User: This site poses a mixed chemical problem: oily side chains sit beside polar ones, with exposed backbone between them. A binder has to cover the first without stranding the others. I have two sequences to work from.
Target, the YruB-family glutaredoxin-like protein: MTESSVQNQASEISTVKVYSTPVCPYCQMAKDFLKKNNIAYQEIDVSKNEQSFQEMVQRSGQMGVPVLDVKGTIVVGFNRRAIAQLLDIQLDL
Starting antibody Fv, heavy chain then light chain: VH: EVQLVESGGGLVQPGGSLRLSCAASGYTFSDYAIHWVRQAPGKGLEWIGGINPRFGVTIFSPKFKGRFTISADTSKNTAYLQMNSLRAEDTAVYYCARPLYGSYFDYWGQGTLVTVSS VL: DIQMTQSPSSLSASVGDRVTITCRASSSDIVFNVHWYQQKPGKAPKLLIYSDSYLQSGVPSRFSGSRSGTDFTLTISSLQPEDFATYYCQQSYRYSTFGQGTKVEIK

The two are predicted to dock like this:
């Protein structure tokens, strides 16, 4: 599976969401990882919107950031290996 | 600089109610969650739940659903734990704690003792 | 619910010993969501290690955290008299859960 086919799917469908706050080092690391691998994502700032914060809490069962929605799978924290596996990214290239 | 101070503990009879307070200072109160953690005498730490004071959104350990509620008053920089239908098993020191990035507790109050005894 | 099974429940060791405390998670999903606390008698818990292995500011470097599979480990490389305390792991992945605690007694 190629990186371009994953990128095309993410661009058209918005298959990755990142729940974050403005001052969050692990949130920035997650976003940097996605950018480096040419993965489009929607950033959701949960500090500014109650509905988005409630959504994150209901979906993840906790109140912390980052939370990633990777093709419908919730990943709590910046678990780089899990994210790469869900997106078919090879980490050592 | 950051301080959390619990108050409102004391002796209460089984079936009674008690409201604990967690007064916060040294930071912007609405920017951080406040969680409640308890510790029965000689026992371990037990997470109760937490609140986002900006939105009033709460989360609870499934164990505590129904008898305890959490609220906050941003005008007083204070979070509350309302405990109802108290039992002897609820005897504990109750801490409030502030999570960093919503996950690990970098500041704790010194706790307030609740004793439930007939 | 994610359970954190902490072992041992207590141990005795001499100053200078290497001490290892383990929490086993009931789920493999919780990587980077395990934190370690020290609690001395009559005091609130104090954060030592966050996100499995990161040392909190002001905590001595003899403390370290690591993970192997679902086993999360706190290590004290050379036990000091001030390390007499009870230690707790915490998972923050879902509905936060603490381990049962490990009491470390000096000699």
What does the starting interface look like?

Model: Numbering each chain sequentially, heavy-chain CDR-H2 lies over target Phe53, Val57 and Met63, close to the acidic Glu50. CDR-H3 reaches Cys24 and Pro25, and the light chain meets Ser60, Gly61 and the strand around Val76. Every structure and every verdict here is computed; no experiment stands behind any of them.

User: Trial 1 is heavy-chain p.Phe55Glu + p.Ile59Ala, both in CDR-H2. Is predicted binding to the target diminished?

Model: Yes, severely diminished in the predictions, so the start remains the current lead. Phe55 lies on target Ser47, Asn49, Glu50 and Phe53, and Ile59 on Val57, Gly61, Gln62 and Met63. The variant's modelled pose is too uncertain to show what replaces those contacts. Glu55 probably suits a site beside target Glu50 poorly, since both are acidic, but the pair doesn't isolate that change.

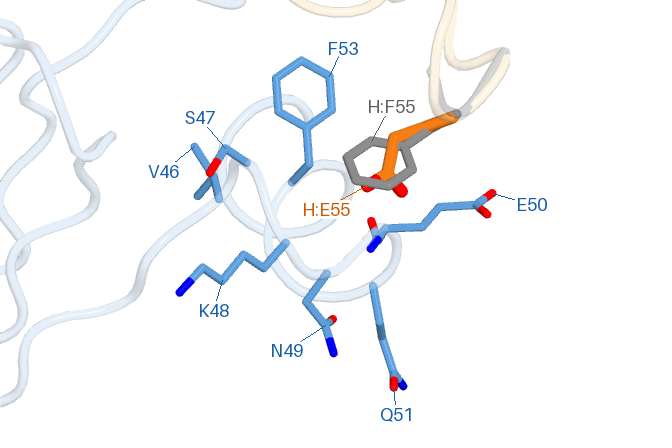
Heavy-chain p.Phe55Glu beside target Glu50 and Phe53, with the old side chain gray, the new one orange and the target blue. In every panel, a dashed line is a polar contact in that particular model; the text goes by what most predictions agree on, which may be fewer bonds.

User: Trial 2 joins heavy-chain p.Tyr101Phe in CDR-H3 + light-chain p.Asn33Pro in CDR-L1. Which direction does binding move?

Model: Sharply downward, by prediction, and the start stays in front. Tyr101 contacts Cys24 and Pro25 and shares a backbone-backbone hydrogen bond with Val65. In the variant the whole pose shifts: Phe101 lies against Ser47, Lys48 and Glu50, with its backbone hydrogen-bonded to Glu50. The Asn33 side chain loses its hydrogen bond to the Val76 backbone, and Pro33 only grazes Val23. The contacts don't reveal which change causes the shift.

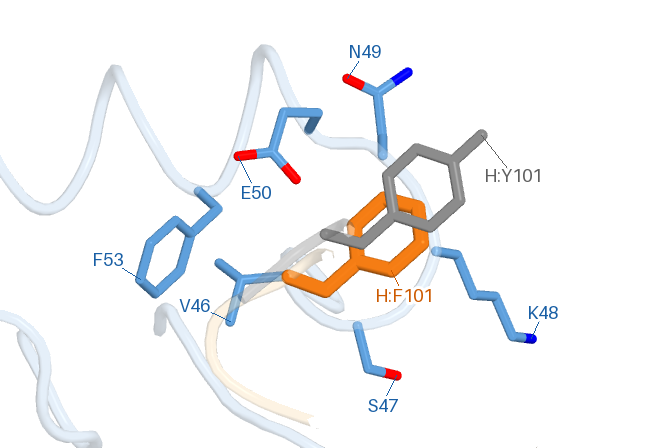
Heavy-chain p.Tyr101Phe near target Ser47, Lys48 and Glu50.

User: Trial 3 is light-chain p.Tyr93Asp + p.Arg94Asp, neighbors in CDR-L3. Where does it land relative to the current lead?

Model: Far below it in the predicted ranking, so neither change is kept. Tyr93 rests on Val76, while the Arg94 side chain hydrogen-bonds to the Ser60 backbone and covers Gly61. Both aspartates make only slight contact with Ser60, and Asp93 also brushes Val76. Their smaller size probably costs coverage. New heavy-chain contacts, Ala33 with Met63 and Ser103 with Gln62, don't rescue the prediction.

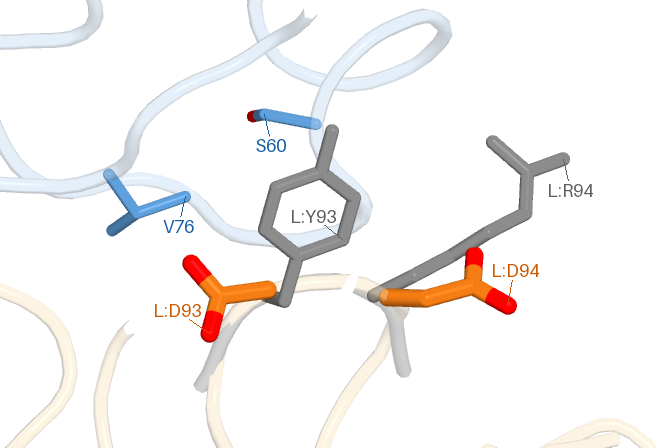
Light-chain p.Tyr93Asp and p.Arg94Asp near target Ser60 and Val76.

User: Trial 4 is light-chain p.Ser51Pro in CDR-L2 + p.Ser92Asn in CDR-L3. Does this weaken or strengthen the grip?

Model: It weakens the predicted grip, though less drastically than the earlier trials, and the start still leads. Ser51 has only a faint touch on Tyr26, which Pro51 loses. Ser92 grazes Gln62; Asn92 grazes Ser60, Gln62 and Val76. Elsewhere, Asn33 loses its side-chain hydrogen bond to the Val76 backbone, which may contribute.

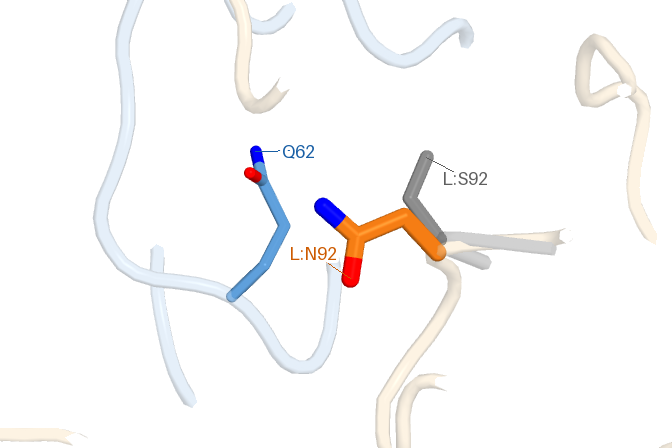
Light-chain p.Ser92Asn near target Gln62.

User: Trial 5 combines heavy-chain p.Val57Gly + p.Ile59Leu in CDR-H2 with light-chain p.Phe32Tyr in CDR-L1 + p.Arg94Trp in CDR-L3. What does that do to affinity?

Model: It lowers predicted affinity by a large margin, leaving the start as the current lead. Val57 covers Glu50, Phe53 and Gln54; Ile59 covers the Val57 to Met63 stretch; Phe32 meets Asn79; and Arg94 holds Ser60 and Gly61. No trustworthy arrangement emerges for the replacements. Gly57 has no side chain to cover Phe53, a plausible part of the loss, but four changes together can't be separated.

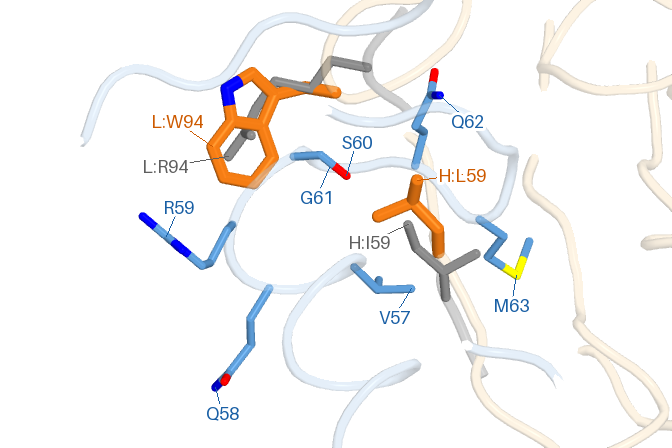
Heavy-chain p.Ile59Leu and light-chain p.Arg94Trp near target Ser60, Gly61 and Met63.

User: Trial 6 is heavy-chain p.Asn52Tyr in CDR-H2 + p.Pro99Leu + p.Tyr101Phe + p.Gly102Met in CDR-H3. Is binding diminished?

Model: No; it is predicted to be enhanced, and all four changes carry forward as the current lead. Tyr52 stays on Phe53, as Asn52 does. Leu99 gains Met63, and Phe101 now covers Val23, Cys24, Pro25, Tyr26 and Val65. Met102 turns a faint touch into contact with Tyr26, Pro66, Gly77 and Phe78, and takes over the backbone-backbone hydrogen bond with Val65. The added nonpolar surface probably suits this oily patch, but the credit belongs to the group.

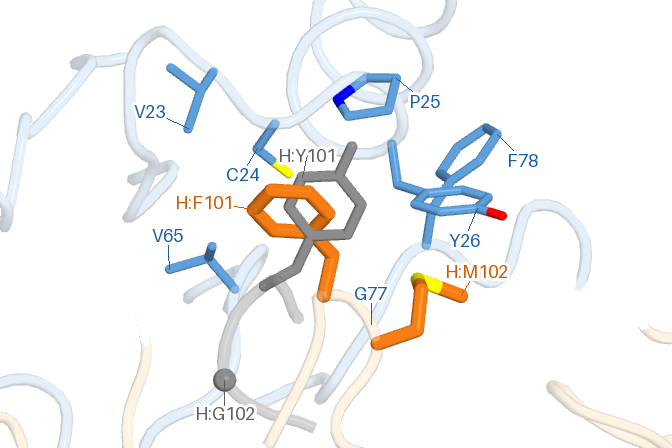
Heavy-chain p.Tyr101Phe and p.Gly102Met near target Cys24, Tyr26, Val65 and Phe78.

User: Trial 7 changes that lead with heavy-chain p.Gly50Tyr + p.Phe55Ile in CDR-H2 and p.Leu99Phe + p.Phe101Gly in CDR-H3. Which way does binding go?

Model: Steeply downward in the predictions, so the trial 6 design stays the current lead. Gly50 only brushes Met63, but Phe55, Leu99 and Phe101 all make real contacts. The model gives no dependable placement for their replacements. Gly101 cannot replace the broad nonpolar cover of Phe101, a likely contributor, though this combination doesn't prove it.

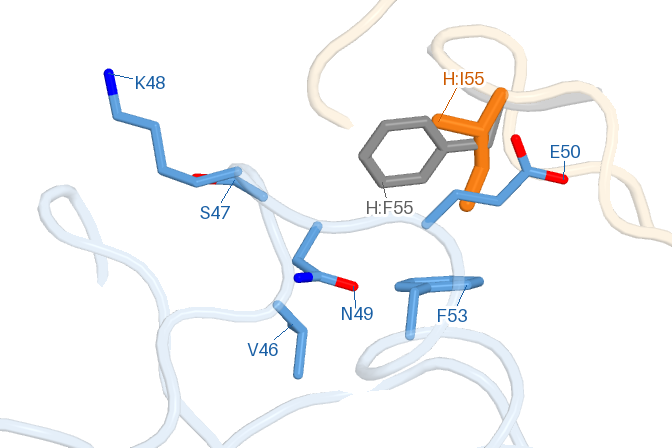
Heavy-chain p.Phe55Ile near target Ser47, Glu50 and Phe53.

User: Trial 8 puts acids in two places: heavy-chain p.Ile59Asp in CDR-H2 + light-chain p.Tyr93Glu in CDR-L3. Where does it land?

Model: On par with the current lead, by prediction, so neither change is adopted. Asp59 merely grazes Val57, Gly61 and Met63, where Ile59 makes firmer contact. Glu93 leaves Ile74 and Val76 for light touches on Ser60, Gly61 and Gln62. Light-chain Ile30 gains Ser60 and Ile74, and Val31 gains a backbone-backbone hydrogen bond with Ile74, which may offset those losses.

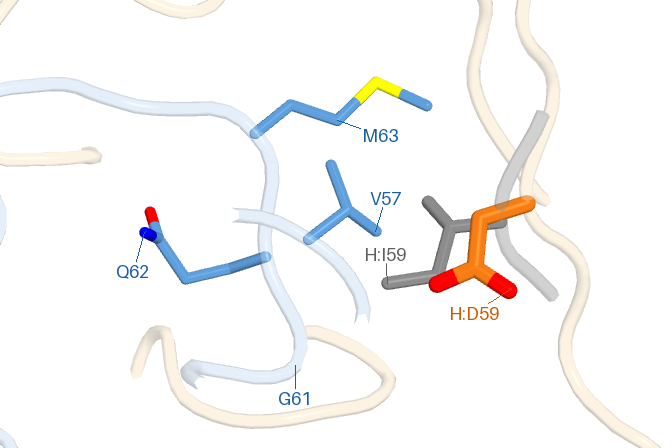
Heavy-chain p.Ile59Asp near target Val57, Gly61 and Met63.

User: Trial 9 is heavy-chain p.Tyr52Lys + p.Val57Asp + p.Ile59Val in CDR-H2, with light-chain p.Tyr50Phe in the framework. Does the grip weaken or strengthen?

Model: It weakens greatly in the predictions, and the lead is unchanged. Lys52 still meets Phe53 and adds Met63, while Val59 keeps only Met63. Phe50 stays on Tyr26 but loses the hydrogen bond Tyr50 makes there. Asp57 keeps Phe53 and hydrogen-bonds to Gln54, yet it sits close to Glu50. Repulsion between those two acids is a likely cost, though not an isolated one.

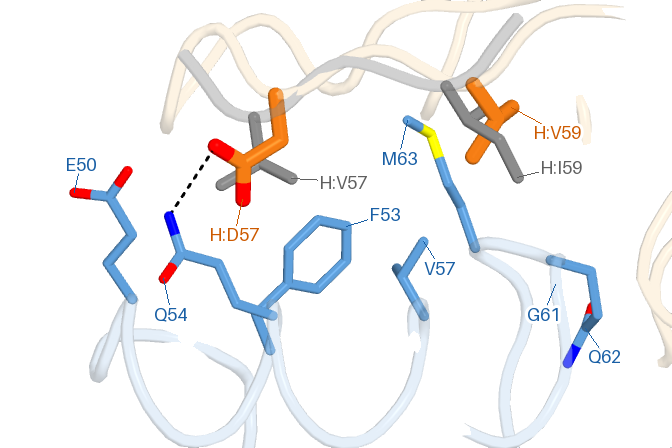
Heavy-chain p.Val57Asp and p.Ile59Val near target Glu50, Phe53, Gln54 and Met63.

User: Trial 10 is light-chain p.Phe32Leu + p.Asn33Pro, both in CDR-L1. What happens to affinity?

Model: Nothing meaningful; predicted affinity holds steady, and the lead keeps its original residues. Position 32 has no steady target contact before or after. Asn33 gives up its side-chain hydrogen bond to the Val76 backbone, but Pro33 rests on Val76 itself. That nonpolar contact may compensate.

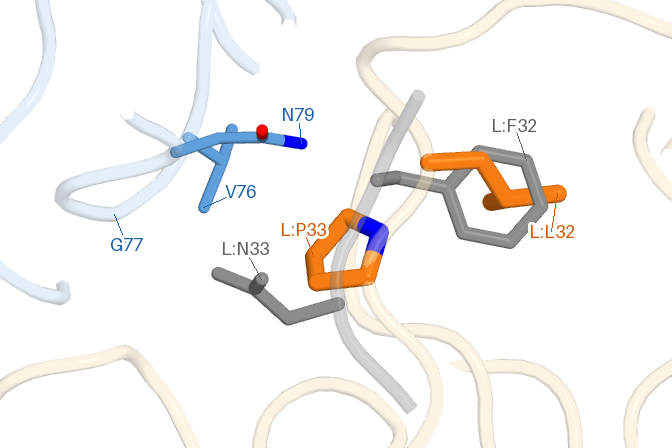
Light-chain p.Phe32Leu and p.Asn33Pro near target Val76 and Asn79.

User: Trial 11 pairs heavy-chain p.Val57Phe in CDR-H2 + p.Leu100Gly in CDR-H3. Is binding diminished?

Model: No, the predictions have it enhanced, so both changes enter the current lead. Phe57 covers target Phe53, Gln54 and Val57, trading away Glu50. Position 100 has no steady target contact either way. Ile59 loses Val57 and Gly61, and light-chain Tyr93 loses Ile74, so the gain isn't free. The larger aromatic surface of Phe57 is the likelier source, but Gly100 can't be ruled out.

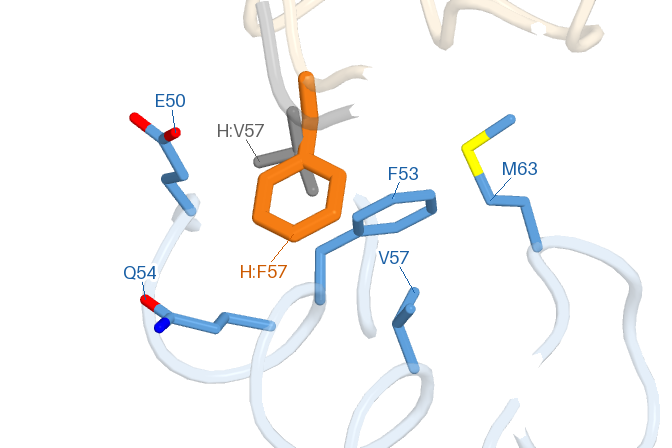
Heavy-chain p.Val57Phe near target Phe53, Gln54 and Val57.

User: Trial 12 adds two prolines: heavy-chain p.Tyr104Pro in CDR-H3 + light-chain p.Asn33Pro in CDR-L1. Which direction does binding move?

Model: Upward, by prediction, and both prolines carry forward in a new current lead. Tyr104 only grazes Tyr26, and Pro104 has no steady contact. Asn33 loses hydrogen bonds to the Val76 backbone and to Asn79, while Pro33 sits against Val76. These contacts don't explain the improvement, and the pair leaves its source open.

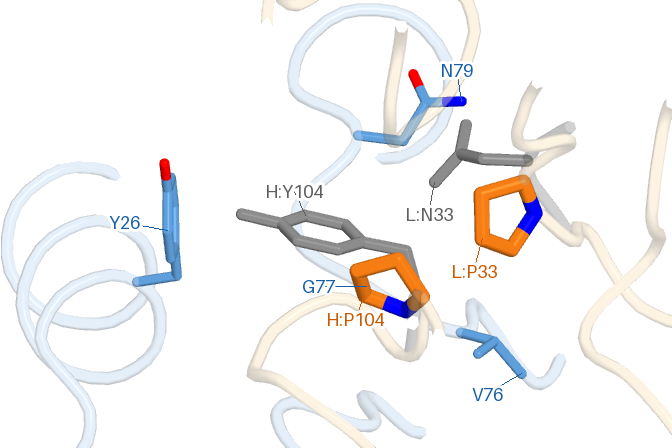
Heavy-chain p.Tyr104Pro and light-chain p.Asn33Pro near target Tyr26, Val76 and Asn79.

User: Trial 13 is light-chain p.Tyr93Arg + p.Arg94Lys in CDR-L3. Where does it land?

Model: About level with the current lead in the predictions, so the lead stands. Tyr93 rests on Ser60; Arg93 only skims Ser60, Gly61 and Gln62. Lys94 keeps the backbone-backbone hydrogen bond with Gly61 but loses the side-chain cover. Heavy-chain His35 gains Met63, which may help balance the account.

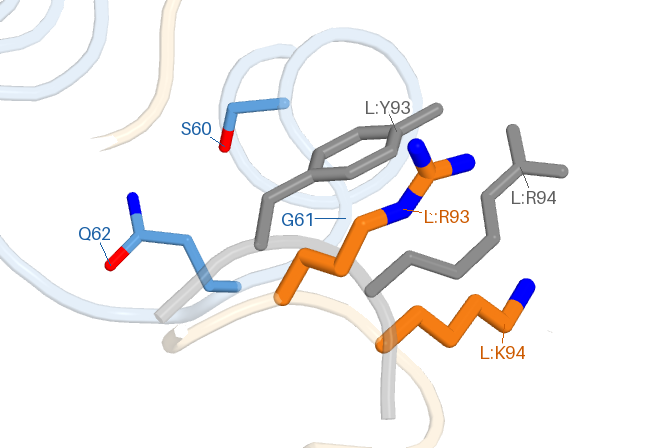
Light-chain p.Tyr93Arg and p.Arg94Lys near target Ser60, Gly61 and Gln62.

User: Trial 14 is heavy-chain p.Tyr52Trp in CDR-H2 + p.Phe101Val in CDR-H3. Weaker or stronger?

Model: Weaker, according to the predictions, so neither change is retained. Trp52 keeps Phe53 and adds Val46 and Ser47. Val101, however, holds only Cys24 and Tyr26, losing Val23, Pro25 and Val65. The smaller side chain probably leaves too much of that patch uncovered, though the trial doesn't test it alone.

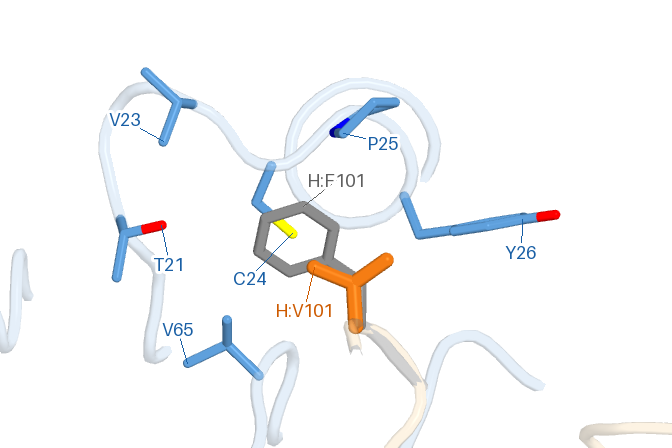
Heavy-chain p.Phe101Val near target Val23, Cys24, Tyr26 and Val65.

User: Trial 15 puts leucine at two light-chain sites, p.Ile30Leu in CDR-L1 + p.Arg94Leu in CDR-L3. What does it do to affinity?

Model: Very little; the predicted affinity is essentially unchanged, and so is the lead. Leu30 loses Ile74, and Val31 loses its backbone-backbone hydrogen bond there. Leu94 gives up the one with Gly61 and just brushes Ser60 and Gly61. These contacts apparently add little to the prediction in this lead.

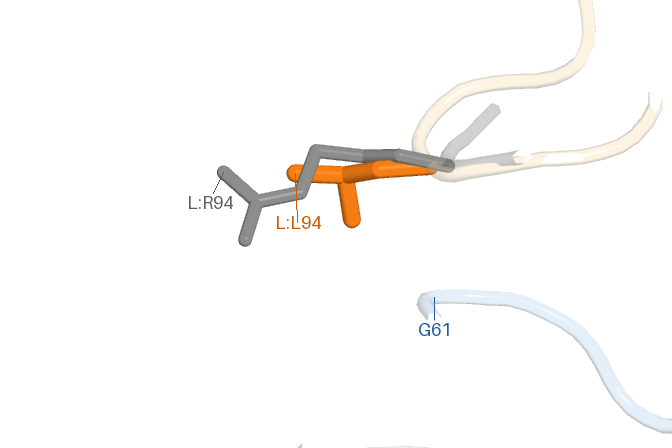
Light-chain p.Arg94Leu near target Gly61.

User: Trial 16 is heavy-chain p.Arg54Thr + p.Phe57His, both in CDR-H2. Is binding diminished?

Model: No, it is predicted to be undiminished, but it is no improvement either, so the lead stays. Thr54 loses Arg54's contact with Ser47. His57 holds Phe53 and Val57 while dropping Glu50 and Gln54. Histidine is also aromatic, which may be why it is tolerated here.

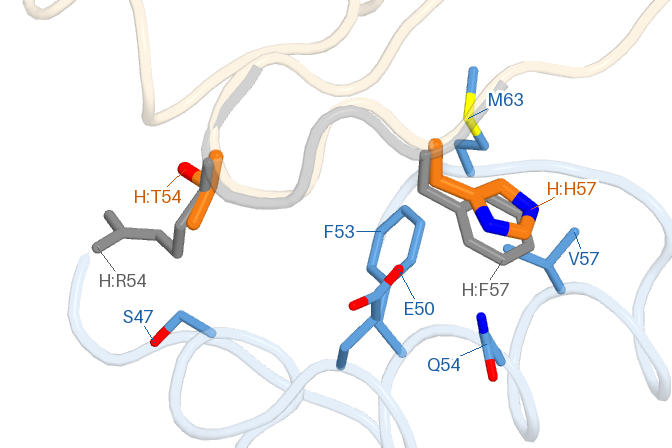
Heavy-chain p.Arg54Thr and p.Phe57His near target Ser47, Phe53 and Val57.

User: Trial 17 is light-chain p.Val31Glu in CDR-L1 + p.Tyr95Glu in CDR-L3. Which way does binding move?

Model: Nowhere; the prediction stays flat, and neither change is taken up. Glu31 keeps the backbone-backbone hydrogen bonds with Ile74 and Val76, stays on Val75 and adds Ala82. Position 95 only grazes Gly61 before and after. Position 31 probably tolerates the acid because its backbone bonds survive.

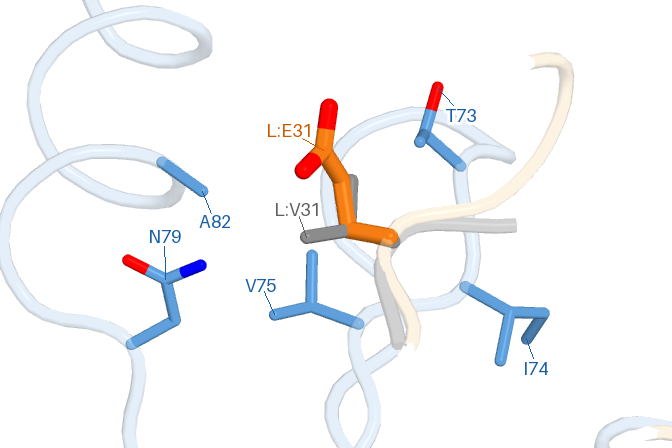
Light-chain p.Val31Glu near target Ile74, Val75 and Ala82.

User: Trial 18 is heavy-chain p.Arg54Gly + p.Ile59Asp in CDR-H2. Where does it land relative to the current lead?

Model: Roughly on par in the predictions, so the lead is not replaced. Gly54 loses Ser47, and Asp59 has only light touches on Val57 and Met63, where Ile59 covers Met63. Phe57 gains Met63, which may make up for the weaker contact at 59.

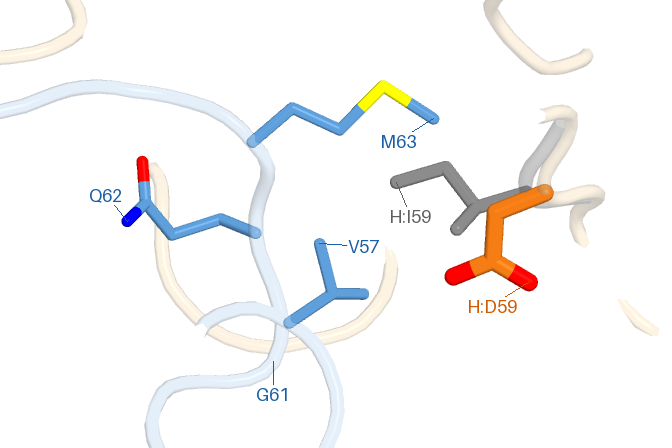
Heavy-chain p.Ile59Asp near target Val57, Gly61 and Met63.

User: Which design is the overall best, then?

Model: The one set in trial 12, carrying the changes from trials 6, 11 and 12. It is predicted to bind far better than the start, with a confident modelled interface.
Best design, heavy chain then light chain: VH: EVQLVESGGGLVQPGGSLRLSCAASGYTFSDYAIHWVRQAPGKGLEWIGGIYPRFGFTIFSPKFKGRFTISADTSKNTAYLQMNSLRAEDTAVYYCARLGFMSPFDYWGQGTLVTVSS VL: DIQMTQSPSSLSASVGDRVTITCRASSSDIVFPVHWYQQKPGKAPKLLIYSDSYLQSGVPSRFSGSRSGTDFTLTISSLQPEDFATYYCQQSYRYSTFGQGTKVEIK

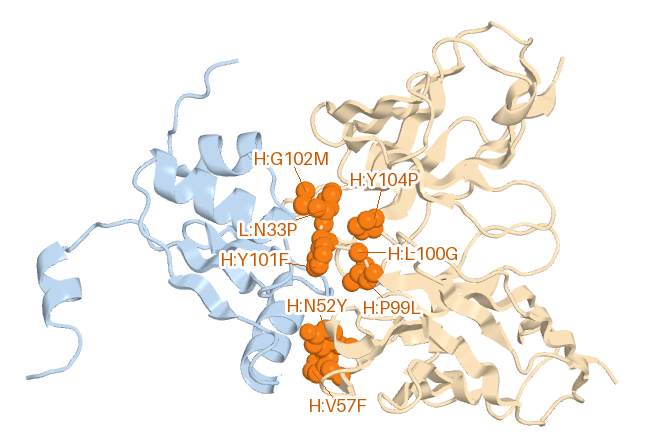
The whole final complex, with the target pale blue, the binder pale orange and the side chains that differ from the start as orange spheres.

User: What does this target want from a binder?

Model: The predictions favor a nonpolar, largely aromatic heavy-chain surface. In CDR-H3, Phe101 covers the Val23 to Tyr26 patch and Val65; the trials replacing it with glycine or valine both fall. Leu99 and Met102 extend that cover to Met63, Pro66 and Phe78, though their gain comes only as part of a group.

In CDR-H2, keep Phe55 over Ser47 to Phe53: both trials that replace it fall far, always with other changes present. An aromatic at 57 suits Phe53 and target Val57, with histidine tolerated, whereas glycine and aspartate appear only in failing combinations. Avoid acids near Glu50. Tyr52 is a reasonable partner for Phe53, though no trial tests it alone.

Other positions are more forgiving. Position 59 accepts aspartate in two level trials, so its oily contact isn't strictly required, and Arg54 looks dispensable. On the light chain, proline at 33 depends on context: it appears in a steep loss, a level result and a gain. Position 94 tolerates lysine or leucine, and 93 tolerates glutamate or arginine, but paired aspartates there fare badly. Position 31 needs its backbone bonds more than any particular side chain. Since nearly every lesson comes from combined changes, single changes at 55, 57 and 101 would be the most informative next tests.